The target was the acetolactate synthase small subunit from a Nitrososphaeria archaeon.

Target sequence: MARYQLQLLLSSQPEALAKLFLLIRQGRLSLLEANVKQEESGVFRAELLIDGRVEKINWLINKLMFYPYFKKIEPTPIEVS

Starting binder sequence: SEEEEEEFERLLKKGVAIYKRGEEEEGEEEMLELAEKLVSFLARKFGLSEIQAQVLLKALIILAADPNSKEAREAFKSIIQ

This is the structural model for those sequences.
């Protein structure tokens, strides 16, 4: 089990957010925190704190790889000690 | 090898085309396999972790579609430099 912060920039379409949260559910990732704001540039900035297996984090990133809605995906591991 | 680099370029062009269409024409398993192959190549070529290779791949796809993306350029530089 690992904890990651995901920083994402998404198109300002609700479909992008819906897809993101659907995939988190499908991967059975634990979503501990979510901050989503629409920026003046017309994108959503999402900051998620997620617990899960590294393999499922990699799976999530691969699922998002070719969607044009996702303009940036930056995972950062979080140490809990 | 020259054959692996040619295969990478072919697969990358396929991924960029999917991204540009903005539709899910390929099956989910096909898109995952494509992402995994591209990530594996980048990880081997540049000595990267899987996560680092994923960040790099996303940056390459975005830059192919939008060369002026500052977020993709920053992600590329953070991995390659």
């Amino acid at each position: 089990m690992a904890r990651y912060q995901l920083q994402l920039l998404l198109s300002s379409q609700p479909e992008a957010l819906a897809k993101l949260f659907l995939l988190i559910r499908q991967g059975r990732l634990s979503l501990l925190e979510a901050n989503v704001k629409q920026e003046e540039s017309g994108v959503f900035r999402a900051e998620l704190l997620i617990d899960g297996r590294v393999e499922k984090i990699n799976w999530l990133i691969n699922k998002l790889m070719f969607y044009p809605y996702f303009k940036k995906i930056e995972p950062t591991p979080i140490e809990v000690s | 090898s020259e054959e692996e680099e040619e295969e990478f370029e072919r697969l990358l062009k396929k991924g960029v085309a999917i991204y540009k269409r903005g539709e899910e024409e390929e099956g989910e398993e096909e898109m995952l396999e494509l992402a995994e192959k591209l990530v594996s190549f980048l990880a081997r070529k540049f000595g990267l972790s899987e996560i680092q290779a994923q960040v790099l791949l996303k940056a390459l796809i975005i830059l192919a579609a939008d060369p002026n993306s500052k977020e993709a350029r920053e992600a590329f530089k953070s991995i390659i430099q």

All structures and outcomes here were computed rather than measured, with each effect judged by comparing predicted complexes.

## Candidate 1: E36K/K58R

With E36K/K58R in the binder, predicted binding was stronger than for the starting design. In helix 3, K58 had hydrogen-bonded to the backbone of target L64, M65, Y67 and F70, where a helix gives way to a loop. Arginine, well suited to exposed carbonyls, kept those bonds and also reached target I73, although binder I62 lost its contact with target K71. Position 36, in helix 2, only grazed target N62 before and after. Neither mutation was isolated, and both entered the template, the best design so far.

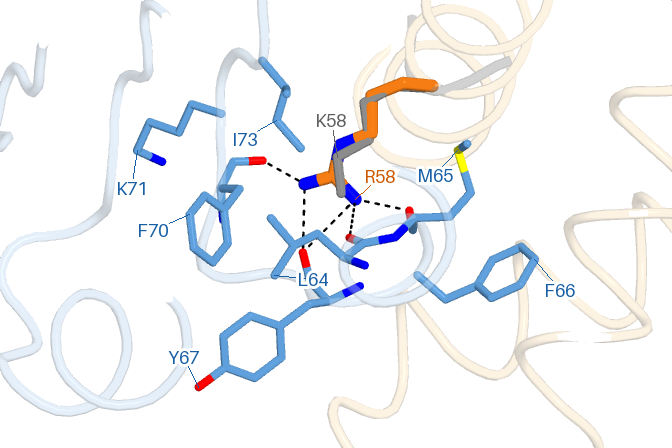
K58R beside target L64, M65, Y67, F70 and I73, with the old side chain in gray, the new one in orange and target residues in blue. Throughout, dashed lines are the polar contacts of just the one model drawn; the text counts only contacts that most of the models share.

## Candidate 2: E50Q/R58K

E50Q/R58K left predicted binding about the same. In helix 3, Q50 still lay against target N58 but lacked the glutamate's hydrogen bond. K58 kept the backbone bonds and gave up target I73. Elsewhere, binder E24 lost a salt bridge to target K19, while binder I62 and E71 gained contacts with target K71 and K72, respectively, perhaps offsetting the losses. The template was kept.

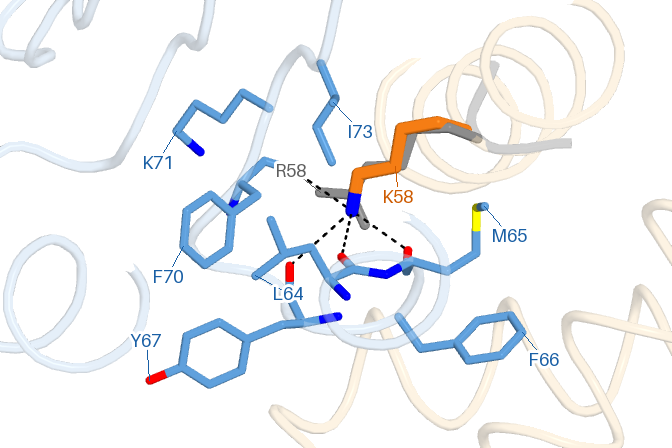
R58K beside target L64, M65, Y67, F70 and I73.

## Candidate 3: I51L/L57P

Predicted binding was much weaker with I51L/L57P, and the pair was discarded. In helix 3, I51 had rested on target Y4 and P75, and L57 on target M65. The candidate could not be placed reliably, so its contacts were unknown. Proline lacks the backbone NH that a helix needs, making it the likelier culprit, though I51L was not tested alone.

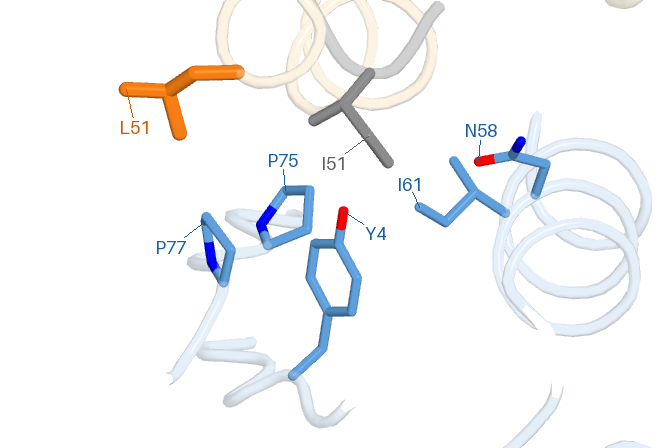
I51L, laid onto the template's pose, near target Y4 and P75.

## Candidate 4: Y19L/I51P

Y19L/I51P made predicted binding much weaker and was not kept. Y19, in helix 1, had spread its ring over target loop residues F66, Y67 and P68. No dependable complex emerged. Leucine may have covered too little of that aromatic surface, or proline may have disturbed helix 3 where it met target Y4 and P75.

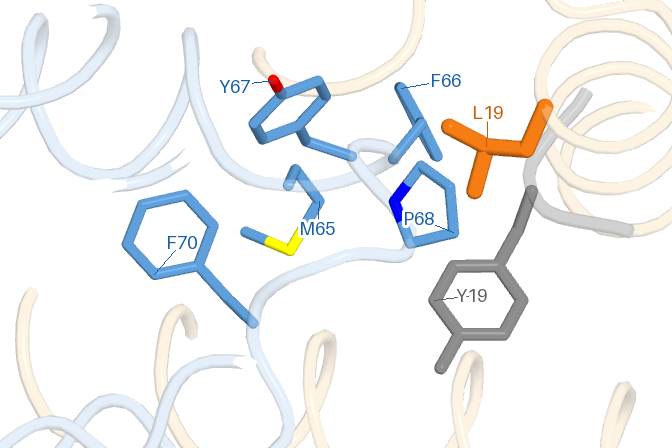
Y19L, laid onto the template's pose, near target F66, Y67 and P68.

## Candidate 5: E50T/Q54K

For E50T/Q54K, predicted binding came out much weaker, and the template stood. Both helix 3 residues had hydrogen-bonded to target N58, Q54 through the target's backbone. Q54 had also bonded to target N62 and lain across target I61 and M65. The new binding mode was uncertain. Lysine cannot both donate and accept hydrogen bonds as an amide does, and threonine may have been too short to replace E50.

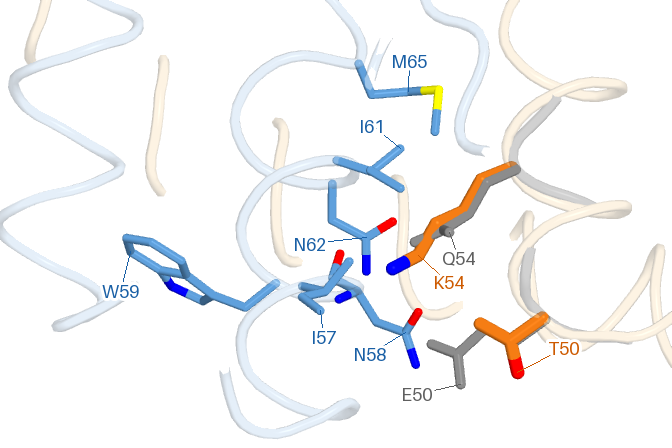
Q54K and E50T, laid onto the template's pose, near target N58, I61, N62 and M65.

## Candidate 6: L34A/V39A

The L34A/V39A candidate had much weaker predicted binding and was dropped. In helix 2, L34 had helped enclose target F66, while V39 had only brushed target N62 and M65. No convincing pose was found. Trimming both side chains probably removed hydrophobic cover from F66, loosened the binder's own core, or both.

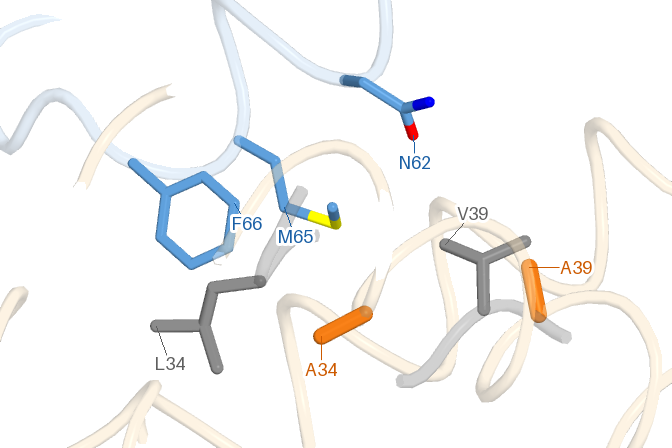
L34A and V39A near target N62, M65 and F66.

## Candidate 7: A64R

A64R gave stronger predicted binding and joined the template. Neither alanine nor arginine at this helix 3 position touched the target consistently, so the contacts did not explain the gain. An indirect effect on the acidic binder's fold or charge was possible.

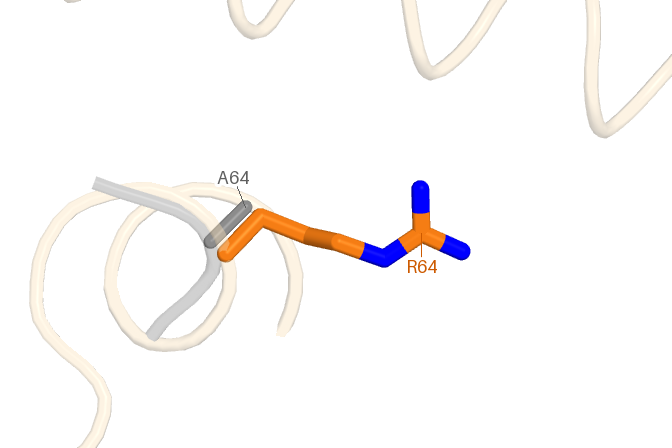
A64R, with no target residue close enough to be drawn.

## Candidate 8: L57D/I62A

Predicted binding became much weaker with L57D/I62A, which went no further. In helix 3, L57 had leaned on target M65, and I62 had sat at the fringe of target F70 and K71. The candidate's position on the target was unresolved. A carboxylate beside the nonpolar M65 would be costly to bury, although the loss of bulk at binder position 62 may also have mattered.

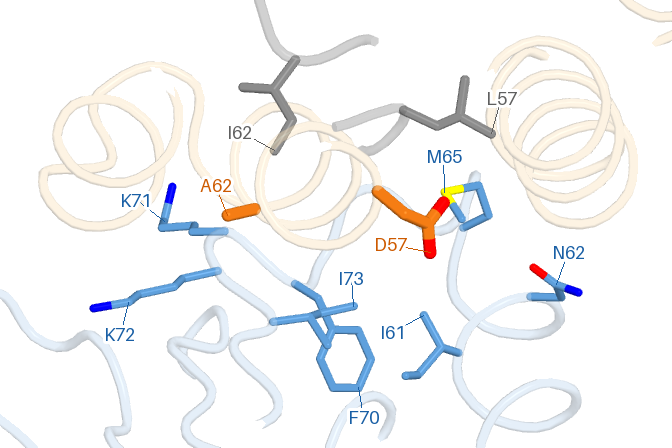
L57D and I62A, laid onto the template's pose, near target M65, F70 and K71.

## Candidate 9: R58K/R64A

R58K/R64A restored two starting residues, and predicted binding was weaker. K58 made the same backbone bonds as arginine, A64 stayed clear of the target, and binder I62 regained target K71, so the contacts offered no explanation. Since A64R had helped alone and R58K had been tolerated in candidate 2, losing R64 was the likelier cause. Both arginines stayed in the template.

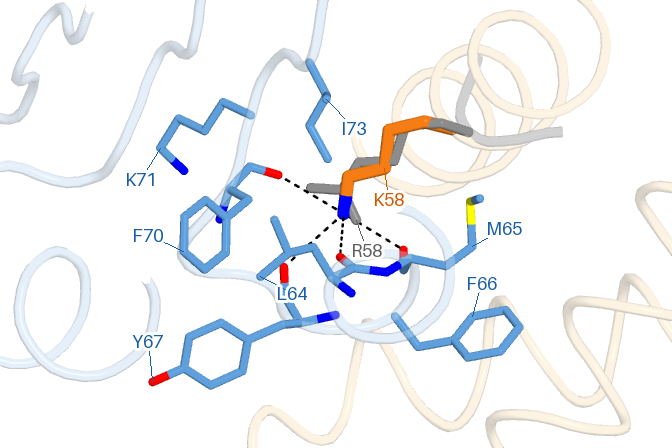
R58K beside target L64, M65, Y67 and F70.

## Candidate 10: L34W/Q54Y

With L34W/Q54Y, predicted binding was much weaker, and neither mutation was retained. Large rings replaced the leucine beside target F66 and the glutamine bonded to target N58 and N62. The complex was too uncertain to inspect. Tryptophan may have crowded the space around F66, and tyrosine was unlikely to reproduce the amide's bonding geometry.

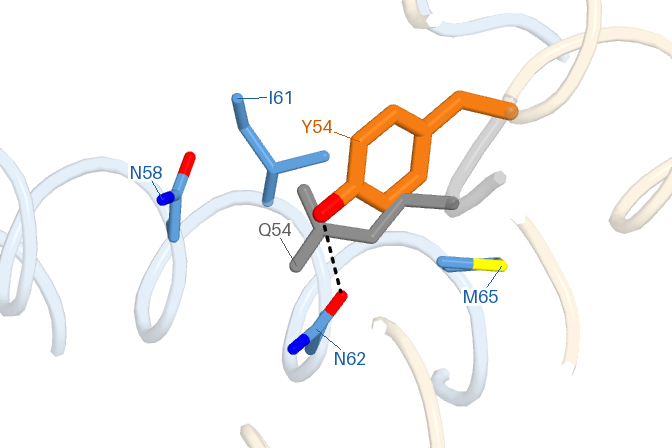
Q54Y near target N58, I61, N62 and M65.

## Candidate 11: L38V/E50D

L38V/E50D was rejected for much weaker predicted binding. L38, in helix 2, had touched target F66, and E50 had bonded to target N58. No trustworthy arrangement was obtained. Each replacement kept the chemical class but was shorter and less favorable in a helix. Since the hydrogen bond from position 50 had proved dispensable in candidate 2, suspicion fell more on L38V.

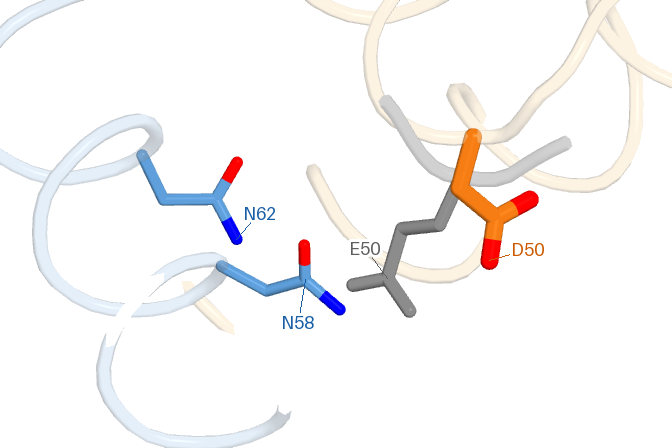
E50D near target N58 and N62.

## Candidate 12: Q54F/I61T

Much weaker predicted binding followed Q54F/I61T, leaving the template unchanged. F54 lay against target I61 and M65 and extended to I73 and P75, but it could not make the hydrogen bonds to target N58 and N62. Further along helix 3, binder T61 kept target F66 but lost M65. Binder A35 also lost target F66, and E50 no longer rested on target N58. The ring's added nonpolar contact evidently did not make up for the combined losses.

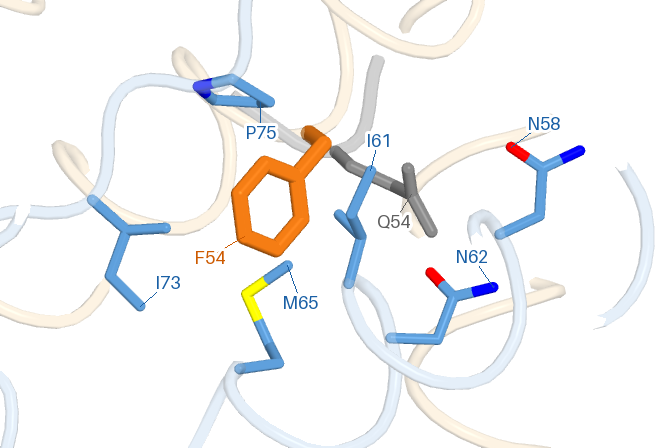
Q54F among target N58, I61, N62, M65, I73 and P75.

## Candidate 13: E24F/L32F

Predicted binding for E24F/L32F was much weaker, and the pair was set aside. In the loop after helix 1, F24 traded the glutamate's salt bridge with target K19 for contact with target F66 and Y67. In helix 2, F32 met target W59, N62 and K63, just as leucine had. Binder M31 gained target F66, but I18 lost it, and binder E71 lost target L9. The salt bridge had also vanished in candidate 2 without a net penalty, suggesting that the rings did additional harm by shifting the fit.

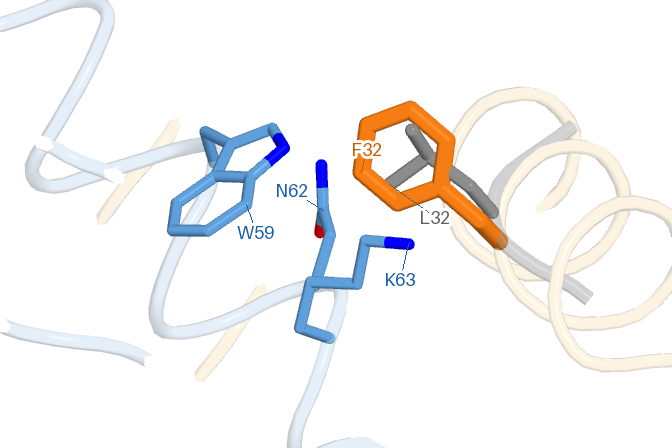
L32F beside target W59, N62 and K63.

## Candidate 14: E24Q/Q54E

E24Q/Q54E produced much weaker predicted binding and was not adopted. The candidate did not settle into a credible pose. Neutral Q24 could not form a salt bridge with target K19. E54 matched glutamine in size but, when charged, could not donate a hydrogen bond to the backbone of target N58. A missing donor or a charge beside target M65 was a plausible cause, though the mutations were not separated.

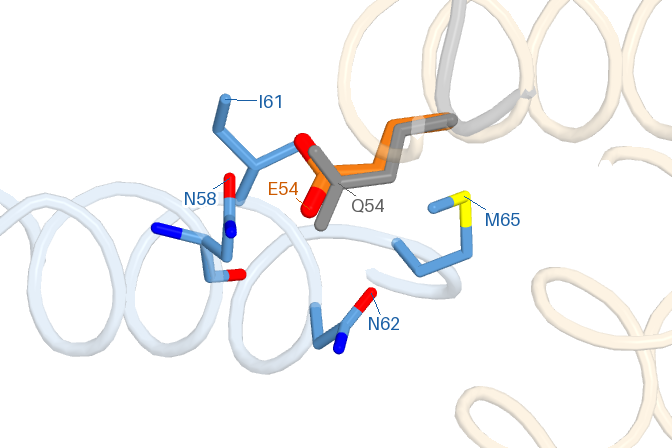
Q54E, laid onto the template's pose, near target N58, I61, N62 and M65.

## Candidate 15: L38I

On its own, L38I made predicted binding much weaker, so leucine stayed. L38 had bordered target F66, whereas the isoleucine variant could not be positioned with any certainty. The two residues are alike in size and hydrophobicity, which pointed to shape. Branching next to the backbone, shared with the valine of candidate 11, may have suited neither helix 2 nor the pocket around F66.

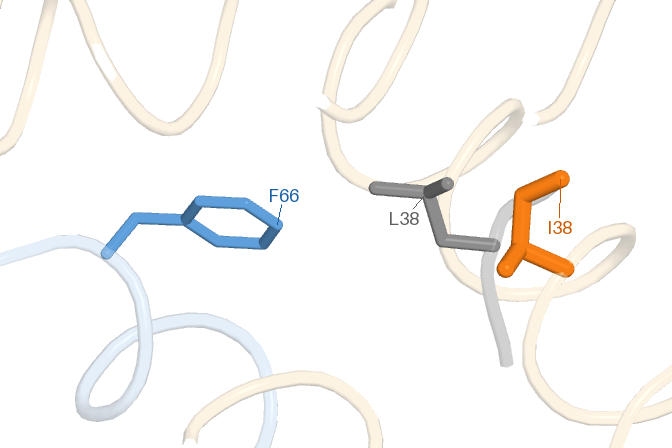
L38I beside target F66.

## Candidate 16: I18R/R58T

The combination I18R/R58T was much weaker in predicted binding and was abandoned. I18, in helix 1, had given target F66 a nonpolar neighbor, and R58 had bonded to the target backbone around that residue. No reliable structure resulted. Arginine would bring a charge to the hydrophobic pocket, while threonine was probably too short to reach the backbone.

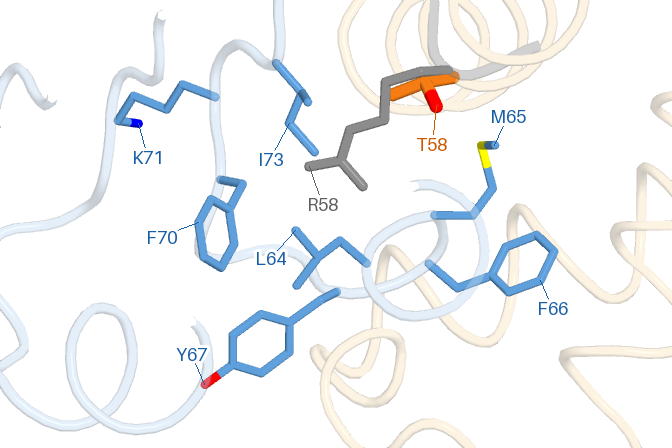
R58T, laid onto the template's pose, near target L64, M65, Y67 and F70.

## Candidate 17: R58A

Predicted binding was much weaker with R58A alone, and arginine was retained. Alanine had no side-chain donor for the backbone of target L64, M65, Y67 and F70, and no well-defined complex remained. Alongside the tolerance for lysine, this suggested that the site needed a long, positively charged side chain to cap the end of the target helix.

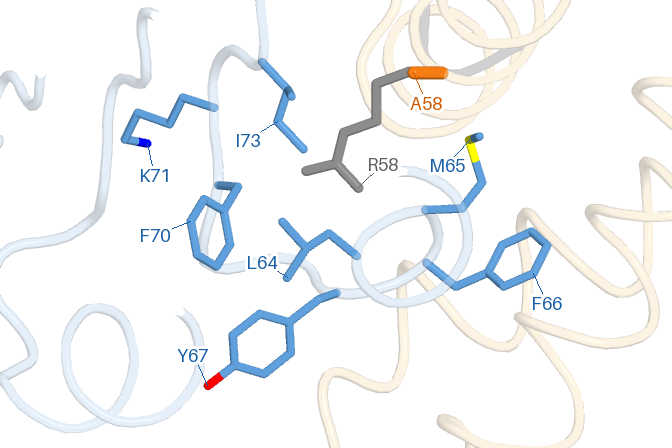
R58A, laid onto the template's pose, near target L64, M65, Y67 and F70.

## Candidate 18: K36W/L57A

K36W/L57A yielded stronger predicted binding, and both mutations entered the template. K36 had skimmed target N62, while W36 made no consistent target contact. A57 still touched target M65 despite its smaller size. Binder R58 kept its backbone bonds, but its side chain no longer lay against target M65 and F70. These contacts did not account for the gain, and neither mutation could be credited alone. Alanine's tolerance did suggest that proline and aspartate, if responsible earlier, had hurt through backbone strain or charge rather than lost bulk.

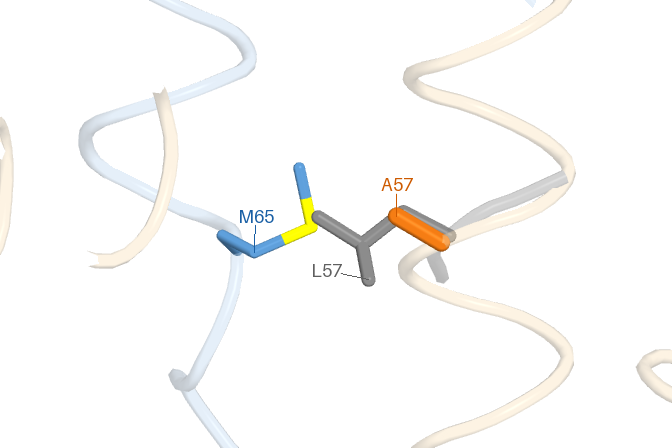
L57A beside target M65.

## The final design

Candidate 18 was the best design overall. It differed from the start by E36W/L57A/K58R/A64R, its predicted binding was much stronger, and its interface was modelled with confidence.

Final binder sequence: SEEEEEEFERLLKKGVAIYKRGEEEEGEEEMLELAWKLVSFLARKFGLSEIQAQVLARALIILRADPNSKEAREAFKSIIQ

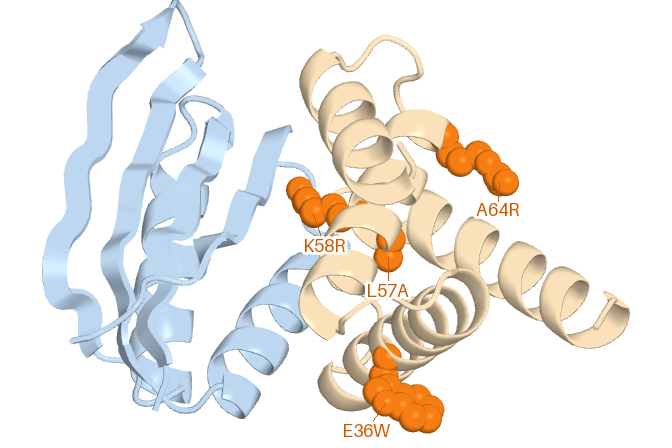
The final complex, with the target in pale blue, the binder in pale orange and the side chains that differ from the start as orange spheres.

## What the predictions favored

The predictions favored a close-fitting hydrophobic pocket for target F66, built from binder I18, Y19, M31, L34, A35, L38 and I61, with Y19 also covering target Y67 and P68. Leucine at position 38 was the clearest requirement there, as even isoleucine was a poor substitute.

Two polar binder residues appeared to anchor helix 3. Position 58 called for arginine or lysine to reach the backbone of target L64, M65, Y67 and F70. Position 54 seemed to need glutamine, bridging target N58 and N62. Every replacement gave much weaker predicted binding, though each came with a second mutation.

Around these, the modelled interface placed binder L32 against target W59, I51 and V55 against target P75, and E24 and E28 in salt bridges with target K19 and K63. Binder position 57 accepted leucine or alanine beside target M65, and position 50 accepted glutamate or glutamine. Arginine at 64 helped without direct contact, and tryptophan at 36 was favored only as tested, together with alanine at 57.

The predictions argued against isoleucine or valine at binder position 38 and short side chains at 58. On the less certain evidence of paired mutations, they also disfavored proline in helix 3, new charges beside target M65 or F66, and large rings at binder positions 24, 32, 34 and 54.